User: The target is UPF0102 protein CR978_01170, from Pseudomonadota.

Target sequence: MSKTRGDRAEQAAANYLKRQGLSIIERNYRCKGGELDIIARDQQTLVFVEVRLRNNIDFGSALASIGPHKRARLIHTAGFYLQNNPKWRNSPCRFDVIALQTRQLGLAKCQWLKNAFSL

Starting binder sequence: DELSDEEIEKLVKEMMKYVDYVKKEPGSSDEITIILDKDGKTKEYKVSLKGDPEKAIREILEKIKGEDYNIIISNKDAKEKPLYEYLGIN

Computed backbone of the complex, before any changes:
């Protein structure tokens, strides 16, 4: 995982999500076999957000890059999170992708795919 | 940075990949939502999947040609379900 560019992209995504009214619960959750970039709350919904740098990825390519294996890993990792946080066991959830580009002059531009794959 | 004609066509193609995915899901919605966000000011568009979604998407993106917008896409009508339904846990 990139220490500098990845950290800035993830922070920009978290900041954008907060401006959109979501609460950030946890970042960089890891277990054996997987990781989750951002775990957030959108009202009653628990949202697992994958953050991507836009340089090589736009909406459809972001969806395509989350193939069956990556989707299974994300769902599995979310399962471990819920085992350790049982208060969320029955909460609705979704998986989102945010692709963003950090610009030289500041503000990152964001492409946000909500419900990147159906559950 | 700015939405050019070439970038609009690329985005239309990318968004149509998502449309095709949504149309294949059992019990799927008949529409998607596109939100255009510039500095917190948003406009929301519903795109019917039964009509001509490619034309609708192109028309929406043309509204921000030459501009710098955040773009949000969702299948808001998809029911958000507890994770256990995907894991097969009762």
């Amino acid at each position: 995982m990139s220490k500098t560019r990845g950290d800035r992209a993830e922070q920009a995504a978290a900041n954008y999500l907060k401006r959109q009214g979501l609460s950030i619960i946890e970042r960089n959750y890891r277990c054996k076999g997987g990781e989750l970039d951002i775990i957030a709350r959108d009202q009653q919904t628990l949202v697992f957000v994958e953050v991507r740098l836009r340089n090589n990825i736009d909406f459809g390519s972001a969806l395509a890059s989350i193939g069956p294996h990556k989707r299974a890993r994300l769902i599995h990792t979310a399962g471990f999170y819920l085992q350790n946080n049982p208060k969320w066991r029955n909460s609705p959830c979704r998986f989102d992708v945010i692709a963003l580009q950090t610009r030289q002059l500041g503000l990152a531009k964001c492409q946000w795919l909500k419900n990147a794959f159906s559950l | 940075d700015e939405l050019s004609d070439e970038e609009i066509e690329k985005l239309v193609k990318e968004m149509m990949k998502y449309v095709d995915y949504v149309k294949k899901e059992p019990g799927s919605s008949d529409e998607i939502t596109i939100i255009l966000d510039k500095d917190g000011k948003t406009k929301e568009y519903k795109v019917s999947l039964k009509g001509d979604p490619e034309k609708a998407i192109r028309e929406i993106l043309e509204k921000i040609k030459g501009e710098d917008y955040n773009i949000i896409i969702s299948n808001k009508d998809a029911k958000e379900k507890p994770l256990y339904e995907y894991l097969g846990i009762n």

Model: All structures and outcomes described here are a model's predictions, plausible but never measured.

User: The first variant changes the binder's K to E at position 10 and Y to Q at position 86. K10, in the first helix, grazes target D58, while Y86, in the third, rests on target L119. Might it be expected to bind more poorly?

Model: No; it should bind better, and it becomes the template that further substitutions build on. Q86 keeps the L119 contact and adds a hydrogen bond to the backbone of target C93, while E10 brushes target R54 and F59. The new bond may help, as may an acid near R54, but neither substitution can take sole credit.

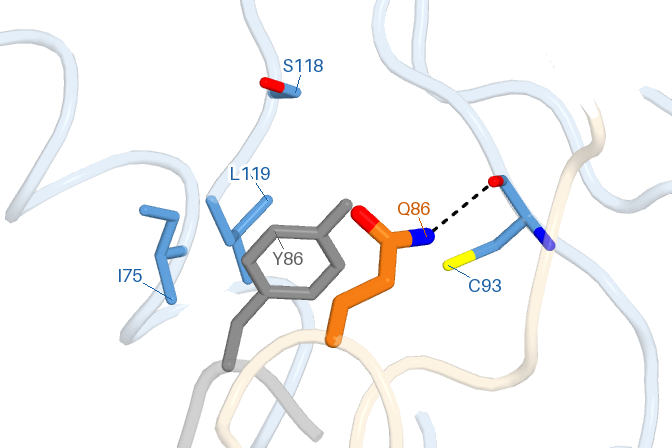
Y to Q at position 86 near target C93 and L119, with the old side chain gray, the new one orange and target residues blue. In every panel, a dashed line is a polar contact in that particular model; a bond that most other predictions lack is treated as absent in the text.

User: Binder Y21, in the first helix, lies against target F117 and hydrogen-bonds to S118. Would Y to F at position 21 tighten or loosen the grip?

Model: Loosen it, the model predicts, so Y21 stays. Phenylalanine packs against target A116 and F117, but the bonds to S118 disappear. The ring alone seems insufficient without its hydroxyl.

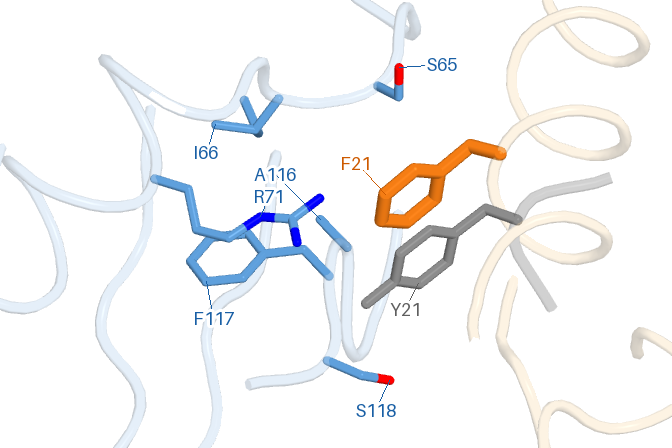
Y to F at position 21, with target A116, F117 and S118.

User: Take Y to M at position 18 with Q to Y at position 86. Binder Y18, in the first helix, contacts target L113 and A116 and hydrogen-bonds to the backbone of K114 and N115; Q86 meets target C93 and L119. Is binding tighter or looser than the template's?

Model: Far looser in the prediction, and both are dropped. The binder shifts, leaving M18 against target Q111 and pulling binder Y21 off target F117. Y86 packs broadly, including on target I75 and F95, yet does not compensate. Losing Y18's backbone bonds is a plausible cause, though the paired change leaves that open.

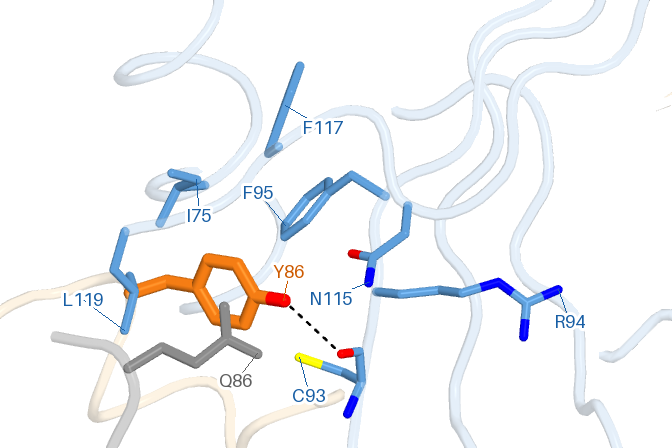
Q to Y at position 86, with target I75, C93, F95 and L119.

User: In the binder's third strand, N70 touches target Y16 and C110 and hydrogen-bonds to the C110 backbone, while I72 lies on target W112 and K114. Might N to G at position 70 with I to E at position 72 be expected to bind more poorly?

Model: Yes, much poorer binding is expected, and the template stands. The model cannot place this binder reliably. This strand pairs with a target strand, and either a flexible glycine or a charge against W112 could plausibly upset the pairing.

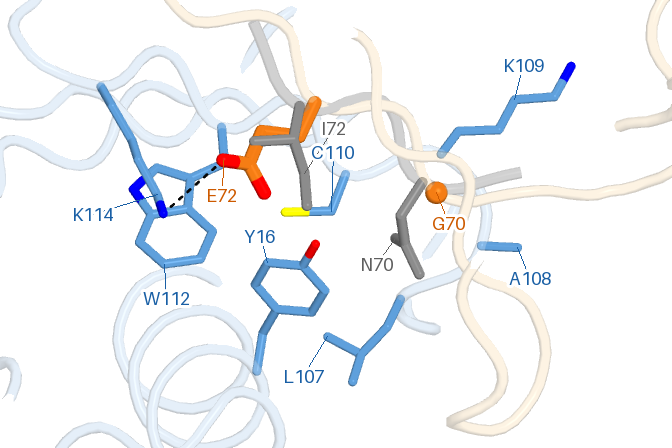
N to G at position 70 and I to E at position 72, with target Y16, C110 and W112.

User: Would Y to F at position 18 tighten or loosen the grip? The tyrosine packs on target L113 and A116 and bonds to the K114 and N115 backbone.

Model: Loosen it, by prediction, so Y18 remains. F18 finds nonpolar company in target L63 and L113 but makes neither hydrogen bond. Since only the hydroxyl is removed, those bonds probably matter.

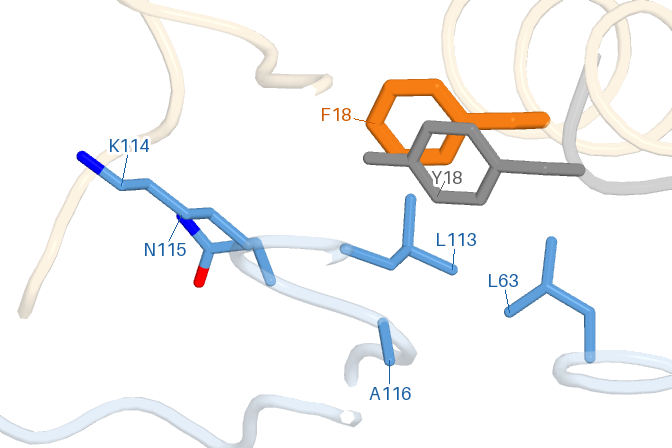
Y to F at position 18, with target L63, L113, K114 and N115.

User: Suppose Y to F at position 18, which alters that same contact, comes with E to K at position 10, where the glutamate skims target R54 and F59. Is binding tighter or looser than the template's?

Model: Looser is the prediction, and neither is kept. F18 touches only target L113, and K10 has no lasting partner. The missing hydroxyl could suffice to explain this, so it says little about position 10.

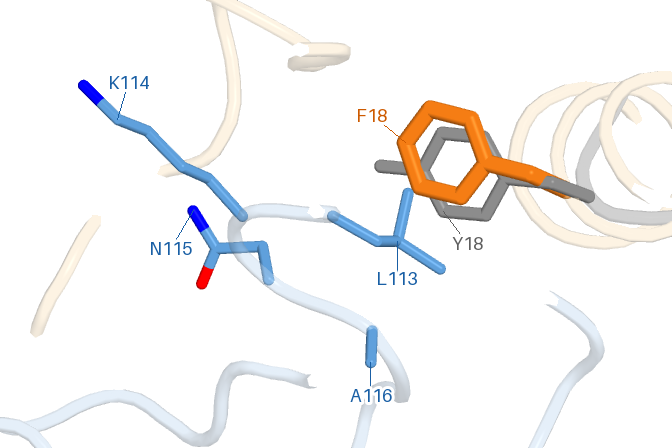
Y to F at position 18, with target L113, K114, N115 and A116.

User: Binder S74, in the third strand, sits against target K114. Might S to E at position 74 be expected to bind more poorly?

Model: No; it should bind better, and this becomes the template. E74 keeps the contact and adds a salt bridge with K114. Glutamate has the reach and charge to meet the lysine's tip, which likely explains the gain.

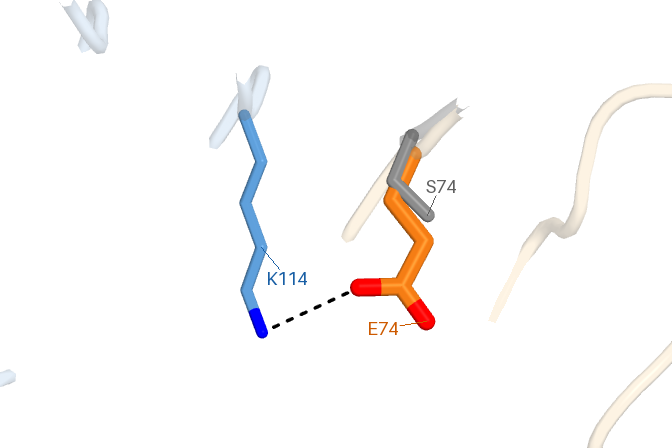
S to E at position 74, beside target K114.

User: Would E to K at position 2 with L to M at position 87 tighten or loosen the grip? Binder E2, in the opening loop, has no regular partner; L87, in the third helix, contacts target I75 and L119.

Model: Neither, likely; predicted binding is similar and the template is unchanged. K2 just reaches target Q104, while M87 keeps L119 but loses I75. Methionine may be a passable nonpolar stand-in here.

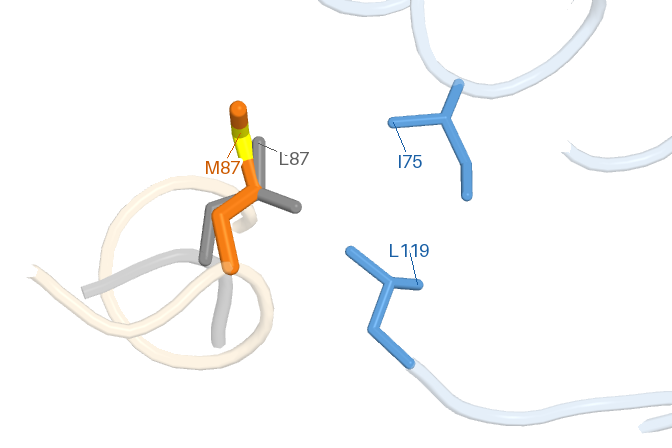
L to M at position 87, with target I75 and L119.

User: Consider I to Y at position 72 with E to K at position 74. Binder I72 rests on target W112 and K114, and E74 forms the salt bridge with K114. Is binding tighter or looser?

Model: Far looser, the model suggests, with no dependable placement, so both are discarded. Lysine would put positive charge beside target K114, and tyrosine might crowd the paired strands. Their shares cannot be separated.

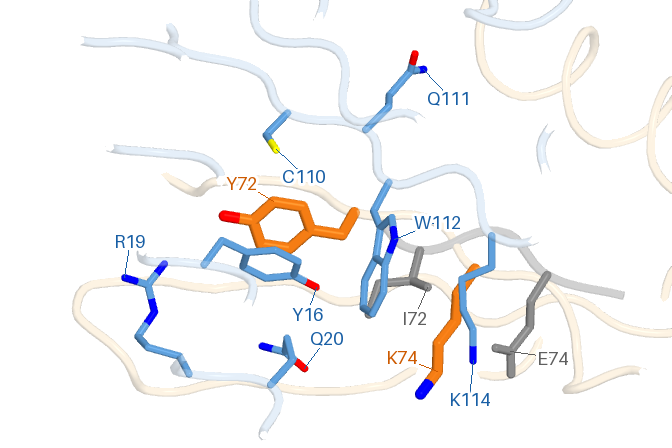
I to Y at position 72 and E to K at position 74, with target W112 and K114.

User: Might Y to S at position 18 be expected to bind more poorly? It replaces the residue contacting target L113 through A116.

Model: Yes, much poorer binding is expected, and Y18 stays. S18 touches only target L113, and binder Y21 loses its bonds to target S118. Serine has a hydroxyl but is presumably too short to deliver it to the backbone, and it lacks the ring's packing surface.

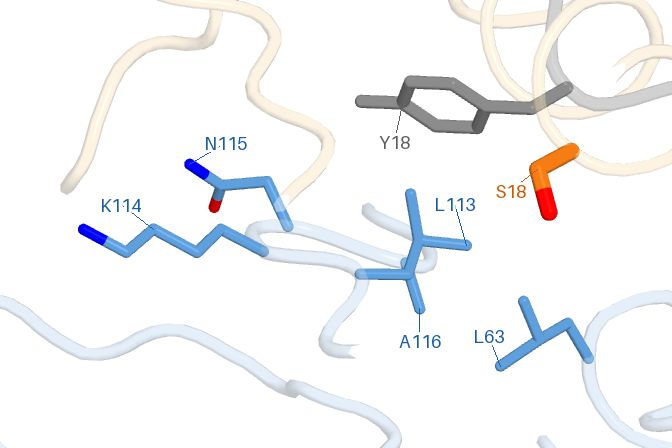
Y to S at position 18, with target L113, K114, N115 and A116.

User: Binder E14, in the first helix, forms a salt bridge with target R54 and hydrogen-bonds to S61 and the backbone of A62 and L63. Binder D37, in the first strand, hydrogen-bonds to target Y16 and Q20. Would E to K at position 14 with D to E at position 37 tighten or loosen the grip?

Model: Loosen it, according to the model; neither carries forward. K14 merely lies against target L63 and A64, and E37 keeps only the Y16 bond. Lysine cannot replace a carboxylate as a hydrogen-bond acceptor, but either loss could contribute.

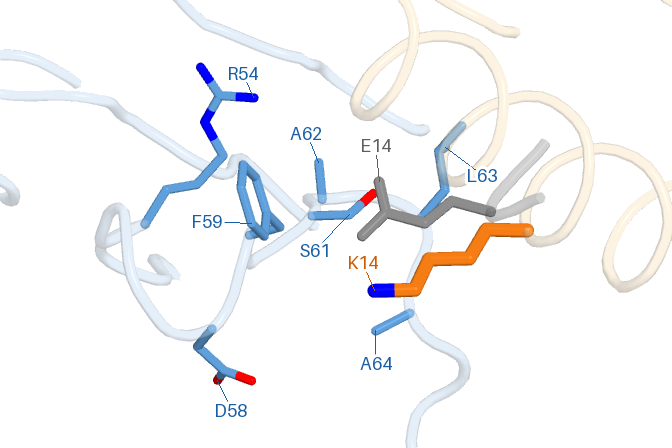
E to K at position 14, with target R54, S61, A62 and L63.

User: With D to Y at position 37, replacing the partner of target Y16 and Q20, is binding tighter or looser?

Model: Much looser in the prediction, so D37 remains. Y37 hardly reaches Q20 and makes neither bond, and binder E14 loses its bonds to the target backbone. The site appears to suit a compact acceptor better than a bulky ring.

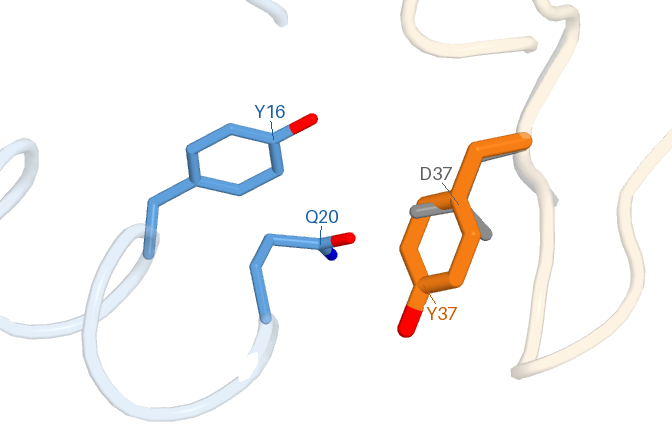
D to Y at position 37, with target Y16 and Q20.

User: Binder D1, at the chain's tip, forms a salt bridge with target R103. Might D to Q at position 1 be expected to bind more poorly?

Model: No; binding should be similar, and the template stays. Q1 trades the salt bridge for a hydrogen bond to R103 involving backbone. A charge pair on a probably mobile terminus may be worth little.

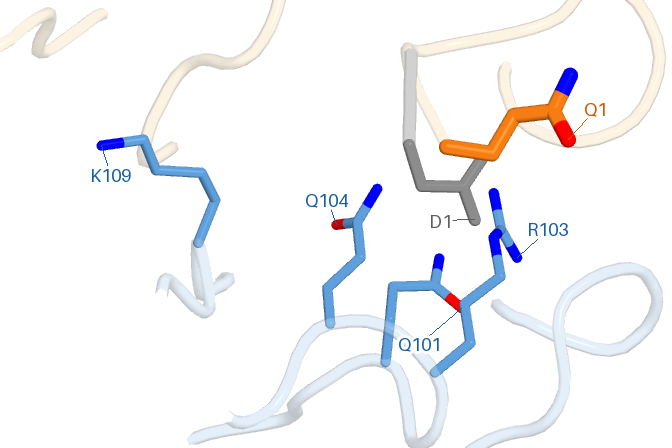
D to Q at position 1, near target R103.

User: Would N to W at position 70 with E to T at position 80 tighten or loosen the grip? Binder N70 contacts target Y16 and C110; E80, in a loop, forms a salt bridge with target R94 and hydrogen-bonds to T45 and N115.

Model: Loosen it, the model predicts, and both are dropped. W70 packs widely, on target Y16, I98, L100, C110 and W112, but lacks asparagine's backbone bond, while T80 only skims its neighbors. The lost polar contacts may outweigh the added packing, though tryptophan's own effect is unresolved.

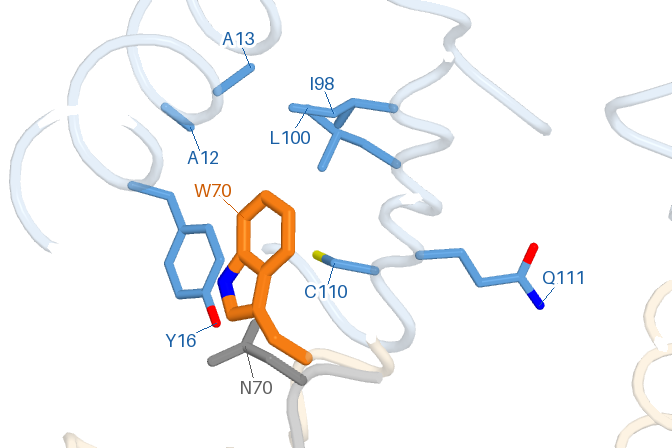
N to W at position 70, with target Y16, I98, L100 and C110.

User: Binder L11, in the first helix, leans on target Q111. With L to E at position 11, is binding tighter or looser?

Model: Looser is expected, so L11 stays. E11 gains a salt bridge with target R54 and a hydrogen bond to Q111, but binder E14 loses R54 and its bonds to the A62 and L63 backbone. The new acid seems to compete with a better-placed one.

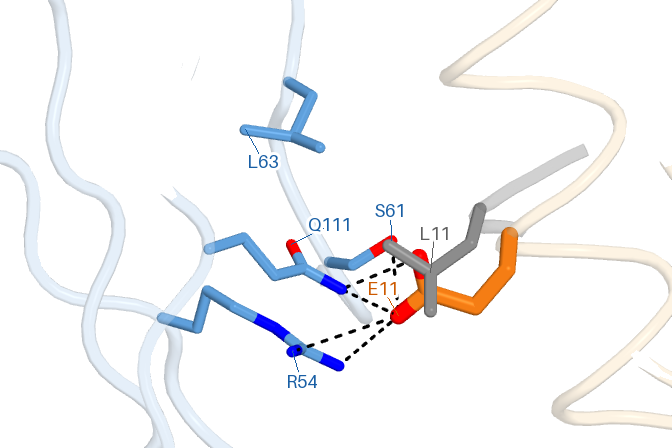
L to E at position 11, with target R54 and Q111.

User: Binder L83, in the third helix, nestles among target A78, L82, C93 and F95. Might L to W at position 83 be expected to bind more poorly?

Model: Yes, poorer binding is expected, and L83 is retained. W83 keeps those partners and adds target I75, G79 and L119, while binder Y84 slips off target L82. The contacts do not clearly explain the result; tryptophan may simply be too bulky.

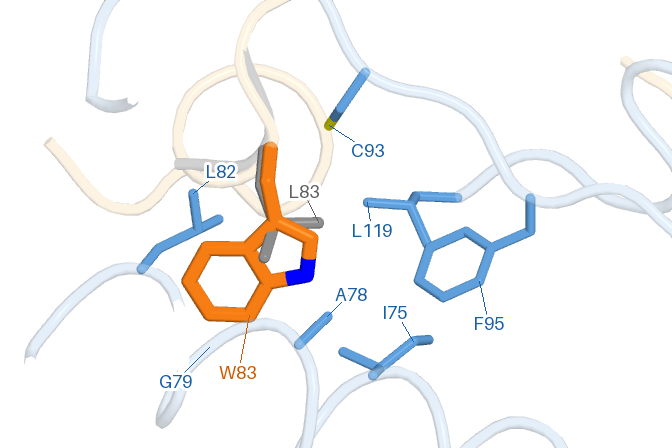
L to W at position 83, with target A78, L82, C93 and F95.

User: Which design is best overall, and what does this target want?

Model: The best carries K to E at position 10, S to E at position 74 and Y to Q at position 86, and is predicted to bind far better than the starting binder.

Final sequence: DELSDEEIEELVKEMMKYVDYVKKEPGSSDEITIILDKDGKTKEYKVSLKGDPEKAIREILEKIKGEDYNIIIENKDAKEKPLYEQLGIN

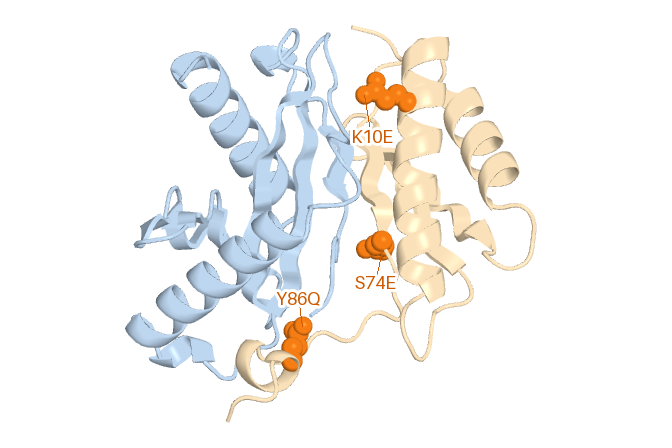
The final complex, with the target pale blue, the binder pale orange and side chains that differ from the start as orange spheres.

The predictions favor a binder strand whose positions 71 and 73 pair with the backbone of target C110, W112 and K114, with E74 meeting K114. They favor tyrosines at binder positions 18 and 21, whose rings pack and whose hydroxyls bond along target K114 to S118. A compact acid suits position 37, facing target Y16 and Q20, and leucine suits positions 11 and 83.

Less certainly, since they were changed only in pairs, the predictions favor keeping the binder's E10 and E14 by target R54, E80 by target R94, and N70, I72 and Q86. Positions 1, 2 and 87 appear more tolerant.

The predictions argue against removing the tyrosine hydroxyls, putting bulky rings at positions 37 or 83, or adding an acid at position 11 that competes with E14. Extra contacts do not reliably improve predicted binding when they cost existing ones.